Scientist: The target is an HTH luxR-type domain-containing protein from Enterobacterales, and the binder is a nanobody.

Target sequence: MQAFFSYDFTPYREVFPELPDAQLKTFVLYGQFYKVENIALKLDISVTTVYEHLNRVKEKHNITSLFELRLMFSSRTECHLLRKIDALLNI

Starting nanobody: EVKLVESGGGLVQPGGSLRLSCAASGSNFILHVMGWYRQTPGKQRDLVADITSSGTIYYGDSVKGRFTISRDNTKNTVYLQMNSLKPEDTAVYYCYGIYDPDRFYWGQGTQVTVSS

Backbone model:
């Protein structure tokens, strides 16, 4: 059974407002541990383009490794979520 | 140190064929992606085709059905068979290889000219 791919990237635009749409989509899937060939298939782009997008995200954030990319994804999404929860509870 | 060396460019008449080759030397590892892009003066570069070490292939829309990419992982070499060449295919063709997002490698380019 083939999984239906339907992804709403809108919540991640708030977490990463600095990223253009194409880079955001690639980075979010990468941060969720999709393999680069699967990302390319899902987004209908080349693996080269996936790598170019990830490299641009690295350059924008002065990150030197792929591990740090995934670390940034995890930490910023978690921090964003925790801040929204804290704001709701403090109302 | 990885070096990419292109060969096979030249002058050809419209409708003709050329075969480009690009060998990566100085590496004892397989490049994940090898491919070709082309540059015409005054225009944005154009992704022609690429191929992964597992055999996943991408073609740019303008070359689908006319160009064929292949690779030999044991030689770290990528090939581009260009058939049914058109004047608009005239460009400098650059070989590239990617190990990971930090390690991109580029050739010096080879001129392909399609003219009657």
């Amino acid at each position: 059974m083939q999984a239906f791919f339907s992804y709403d990237f809108t919540p991640y635009r708030e977490v990463f407002p600095e990223l253009p749409d194409a880079q955001l989509k690639t980075f979010v899937l990468y941060g969720q541990f999709y393999k680069v060939e699967n990302i390319a298939l899902k987004l209908d782009i080349s693996v080269t383009t996936v790598y170019e997008h990830l490299n641009r995200v690295k350059e924008k954030h002065n990150i030197t490794s792929l591990f740090e990319l995934r670390l940034m994804f995890s930490s910023r999404t978690e921090c964003h979520l925790l801040r929204k929860i804290d704001a709701l509870l403090n109302i | 140190e990885v070096k990419l060396v292109e060969s096979g460019g030249g002058l050809v008449q419209p409708g003709g064929s050329l075969r480009l080759s690009c060998a990566a030397s100085g590496s004892n590892f397989i490049l994940h992606v090898m491919g070709w892009y082309r540059q015409t003066p005054g225009k944005q570069r154009d992704l022609v085709a690429d191929i992964t070490s597992s055999g996943t292939i991408y073609y740019g829309d303008s070359v689908k059905g006319r160009f064929t990419i292949s690779r030999d992982n044991t030689k770290n070499t990528v090939y581009l068979q260009m058939n049914s060449l058109k004047p608009e295919d005239t460009a400098v063709y650059y070989c590239y290889g990617i190990y990971d997002p930090d390690r991109f490698y580029w050739g010096q380019g080879t001129q392909v000219t399609v003219s009657s």

Where do they meet?

Colleague: On a mostly helical target surface that includes E37, T48 and Y51. Every structure and outcome here is computed rather than measured. Numbering runs sequentially along each chain, without an antibody scheme.

Scientist: Is the nanobody variant with S54F and Y58L affinity-enhancing, affinity-reducing or neutral?

Colleague: Affinity-reducing, by prediction. In CDR2, S54 hydrogen-bonds to target E37, and Y58 rests on the target's loop residues I45 and S46. The variant cannot be placed reliably, and neither mutation can be blamed alone.

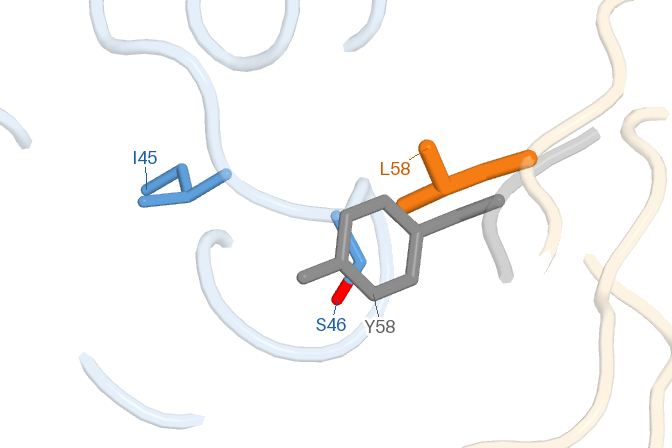
Y58L beside target I45 and S46, with the old side chain gray, the new one orange and target residues blue. Dashes in these pictures mark polar contacts in a single prediction; some don't hold up in repeat predictions, and the text doesn't count them.

Scientist: Would P101G beat the starting design at binding?

Colleague: Most likely, by a large predicted margin, so it is kept. The CDR3 proline lies against target Y51 and L66. Glycine instead makes a backbone hydrogen bond to target N55, while binder D102 gains contacts with target S65 and L66. Added flexibility may let the loop settle better.

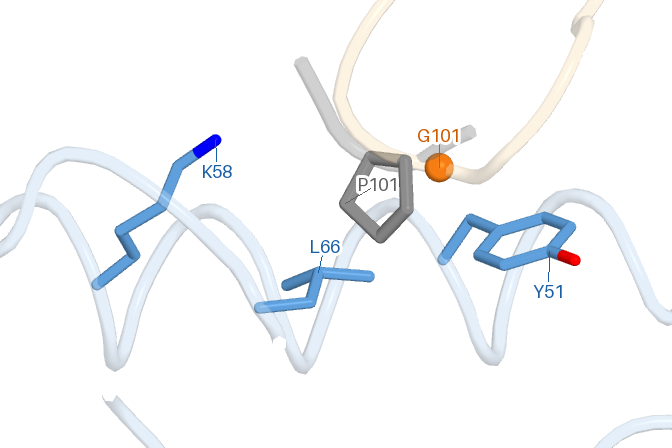
P101G with target Y51, K58 and L66.

Scientist: Would G101E leave binding unaffected?

Colleague: No, predicted binding drops. Glutamate keeps the backbone bond but, like proline, leans on target Y51 and L66, and binder D102 loses its new contacts. A side chain here seems to obstruct its neighbor.

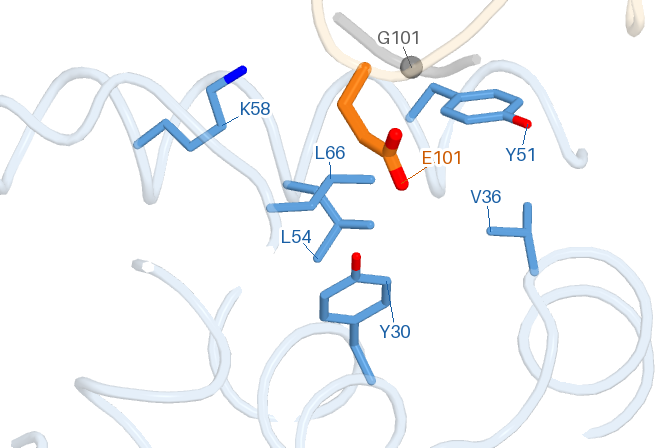
G101E with target residues including Y51, K58 and L66.

Scientist: What does F104L do to binding strength?

Colleague: Predicted strength decreases. This CDR3 phenylalanine sits against target Y51, whereas leucine only grazes target N55, suggesting that a broad ring is needed to reach the tyrosine.

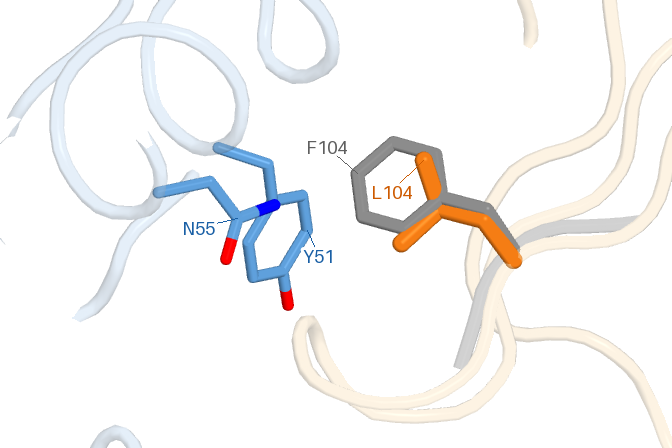
F104L with target Y51 and N55.

Scientist: How would you classify Y58V?

Colleague: As affinity-reducing in the model. Tyrosine covers target I45 and S46, while valine scarcely reaches the latter. Contacts also shift elsewhere, but valine is probably too short to cover this loop.

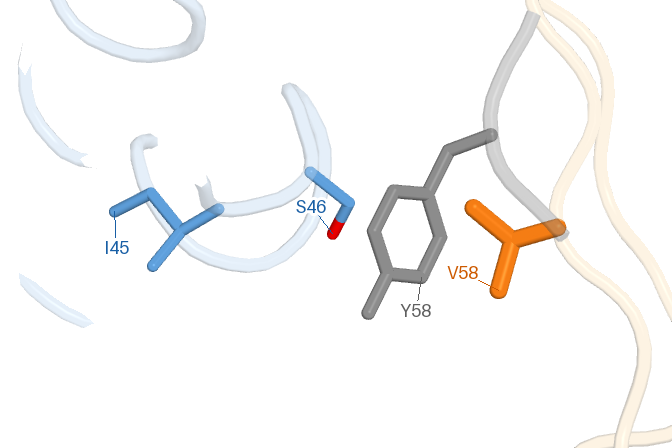
Y58V with target I45 and S46.

Scientist: If built, would D102Y beat the best design so far?

Colleague: Probably not; it is predicted to fall short. Tyrosine preserves the contacts with target S65 and L66 but loses the salt bridge to target K58, so the negative charge appears valuable.

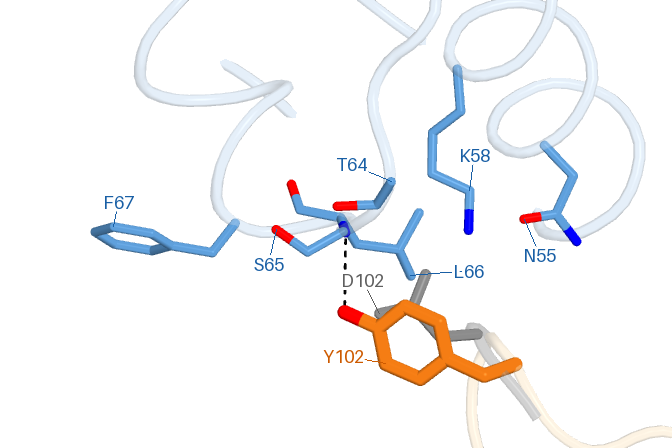
D102Y with target residues including K58, S65 and L66.

Scientist: Is it true that D50F with D100S would leave binding unchanged?

Colleague: No, predicted binding drops sharply, with no dependable docking arrangement. D50 in CDR2 hydrogen-bonds to both the side chain and backbone of target T48, which phenylalanine's ring cannot do. Binder D100 only brushes target Y51 and L66, making D50F the likelier cause, though it isn't isolated.

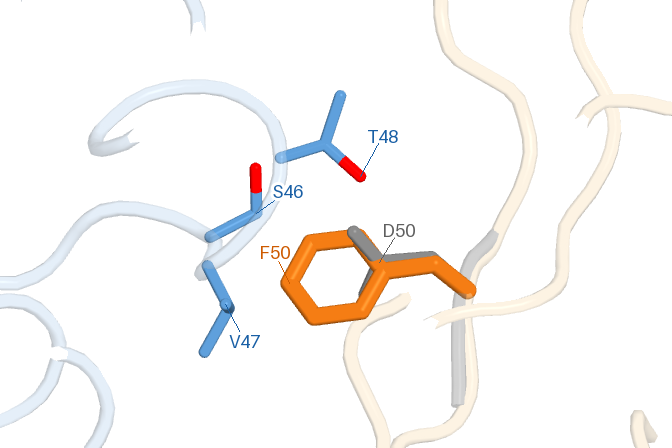
D50F laid onto the earlier design's pose, with target S46, V47 and T48.

Scientist: What is the impact of H32L?

Colleague: Computed binding weakens. The CDR1 histidine hydrogen-bonds to target E37 and Y51 and lies against that tyrosine. Leucine has no polar groups to replace those bonds and hardly meets the ring, which plausibly explains the loss.

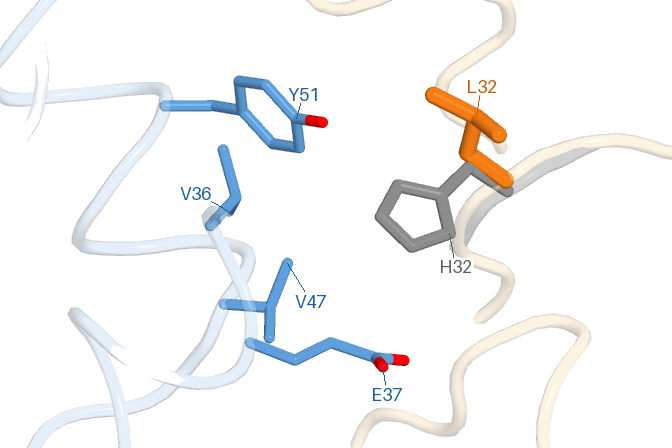
H32L with target V36, E37, V47 and Y51.

Scientist: Do Y99T and F104W together enhance affinity, reduce it, or neither?

Colleague: They enhance predicted affinity, and both carry forward. Tryptophan keeps phenylalanine's contact with target Y51 and adds target T48 and E52. Binder position 99 goes from no stable contact to skimming target Y51. The larger ring may drive the gain, but the mutations aren't separated. Binder G101 and D102 lose their hydrogen bonds to target N55 and L66, respectively, so those seem dispensable.

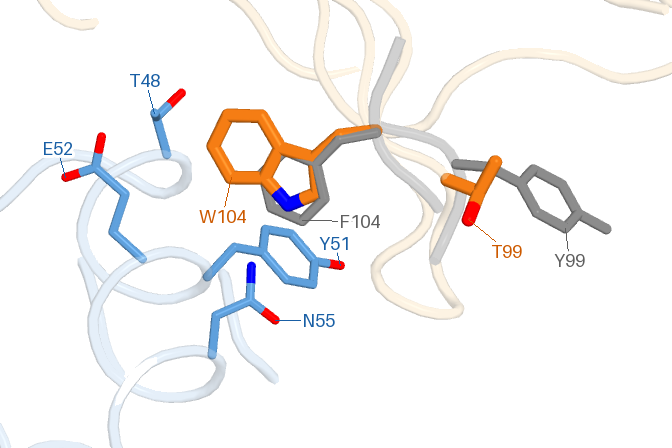
F104W and Y99T with target T48, Y51, E52 and N55.

Scientist: Would adding S54D make a better binder?

Colleague: Probably not; the predictions are about even, so serine stays. By now it only just reaches target E37. Aspartate brings a like charge near that glutamate at no evident cost, perhaps because the contact is marginal.

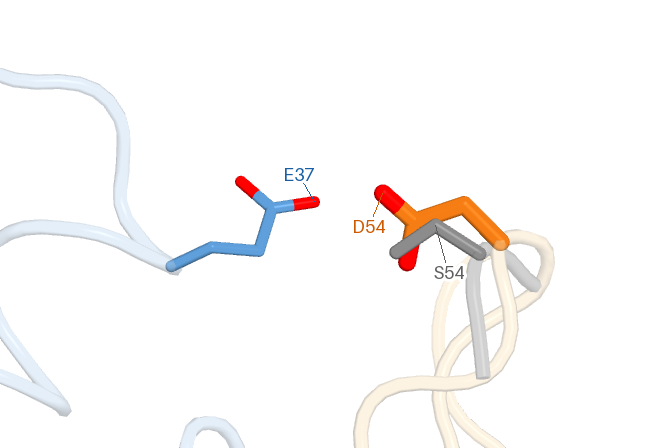
S54D with target E37.

Scientist: Does T52M leave binding as it is?

Colleague: No, modelled binding falls. Both side chains sit against target E37 and V47, but binder H32 stops packing against that glutamate and binder D102 loses a hydrogen bond to target N55. The longer methionine may nudge the interface out of place.

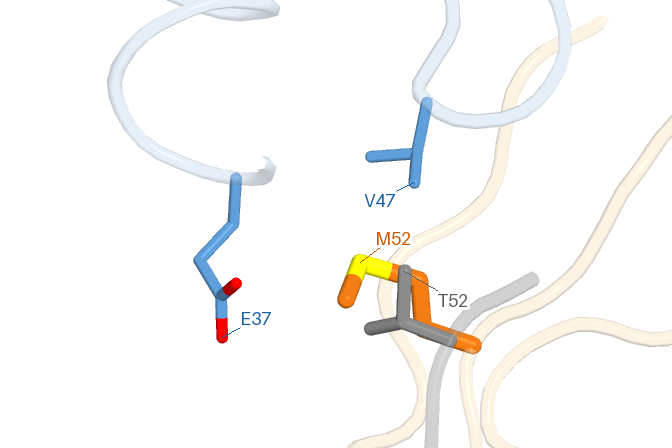
T52M with target E37 and V47.

Scientist: How do V33T and W104D affect binding strength?

Colleague: Predicted strength decreases greatly, and no trustworthy complex emerges. V33 in CDR1 contacts target V47 and Y51, and binder W104 spans target T48, Y51 and E52. Both mutations remove nonpolar surface, and aspartate might repel that glutamate, but their shares are unknown.

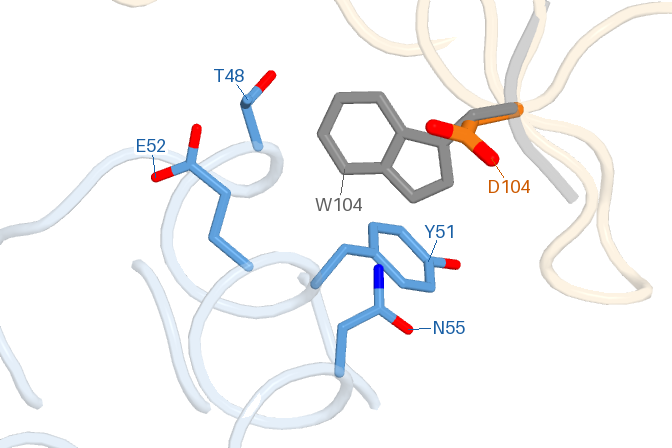
W104D laid onto the earlier design's pose, with target T48, Y51, E52 and N55.

Scientist: Is T56L enhancing, reducing or neutral?

Colleague: Affinity-enhancing, as predicted by the model, and it joins the best design so far. The CDR2 threonine hardly reaches target E37, whereas leucine nestles against both E37 and L41 of the target, probably extending the hydrophobic contact.

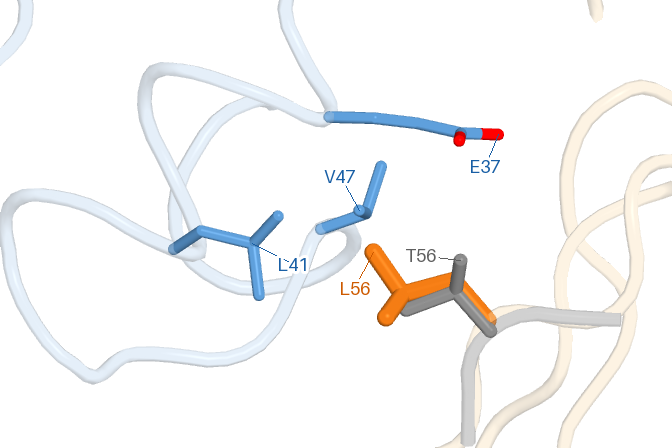
T56L with target E37, L41 and V47.

Scientist: Would V33L with T99V outdo that design?

Colleague: Probably not; weaker binding is expected. Leucine adds target T48 to valine's contacts, while position 99 loses its faint touch on target Y51. Some earlier CDR3 contacts return, but binder H32 loses its bond to target E37, and binder I98 leaves target T48. Extra bulk may crowd these neighbors, though either mutation could be responsible.

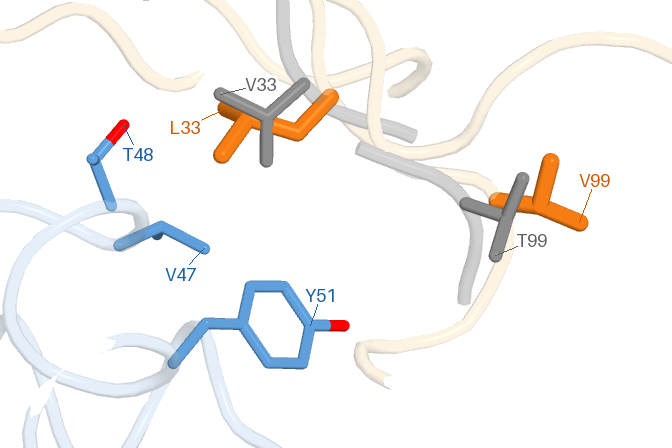
V33L and T99V with target V47, T48 and Y51.

Scientist: Is binding indifferent to Y96N?

Colleague: No, it is predicted to drop. This CDR3 tyrosine both presses against and hydrogen-bonds to target T48. Asparagine is polar too, but barely gets there, apparently being too short.

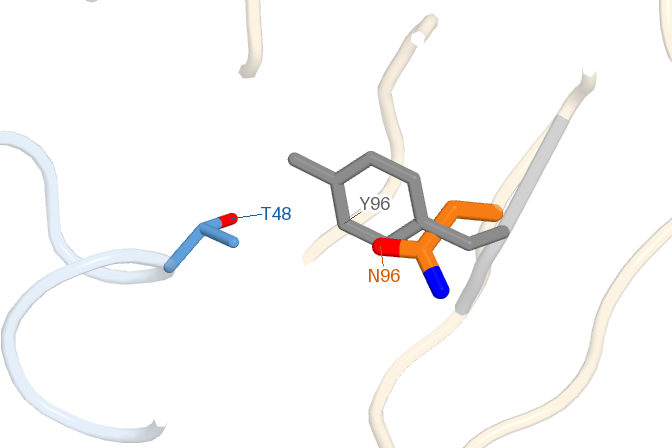
Y96N with target T48.

Scientist: What effect do D50L and T99R have?

Colleague: Computed binding strength decreases steeply, leaving the pose uncertain. Leucine cannot reproduce aspartate's hydrogen bonds to target T48, and arginine adds bulk and charge where threonine skims target Y51. Both designs replacing binder D50 fare badly, which implicates it, although each carries another mutation.

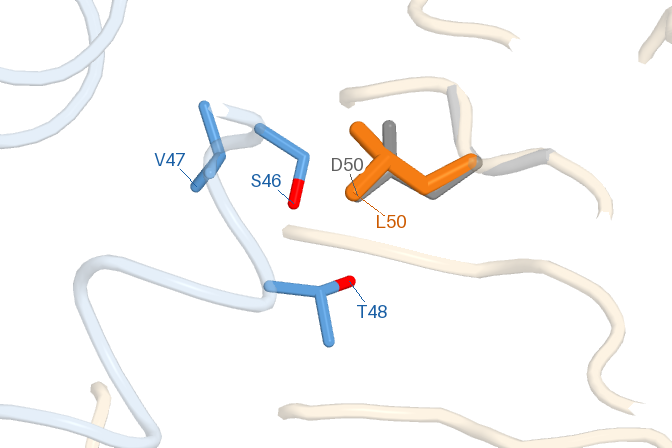
D50L laid onto the earlier design's pose, with target S46, V47 and T48.

Scientist: Which design is best overall?

Colleague: The one carrying T56L, Y99T, P101G and F104W. It is predicted to bind far better than the start, with a confidently modelled interface.

Its sequence: EVKLVESGGGLVQPGGSLRLSCAASGSNFILHVMGWYRQTPGKQRDLVADITSSGLIYYGDSVKGRFTISRDNTKNTVYLQMNSLKPEDTAVYYCYGITDGDRWYWGQGTQVTVSS

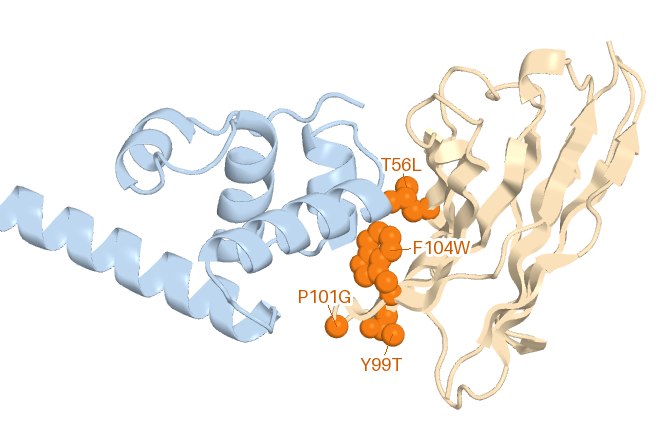
The final complex, with the target pale blue, the binder pale orange and side chains that differ from the start as orange spheres.

Scientist: So what does this target want from a binder?

Colleague: The predictions favor hydrogen bonds surrounded by close packing. Binder D50 and Y96 bond to target T48, binder H32 links target E37 and Y51, and acidic binder D102 pairs with target K58. Around these, the nanobody does best with large aromatics at 58 and 104, nonpolar V33, L56 and I98, compact threonine at 52, and glycine at 101. The predictions argue against shrinking the aromatics, lengthening 52, giving 101 a side chain, neutralizing 102, or trading the hydrogen-bonding anchors for hydrophobic residues.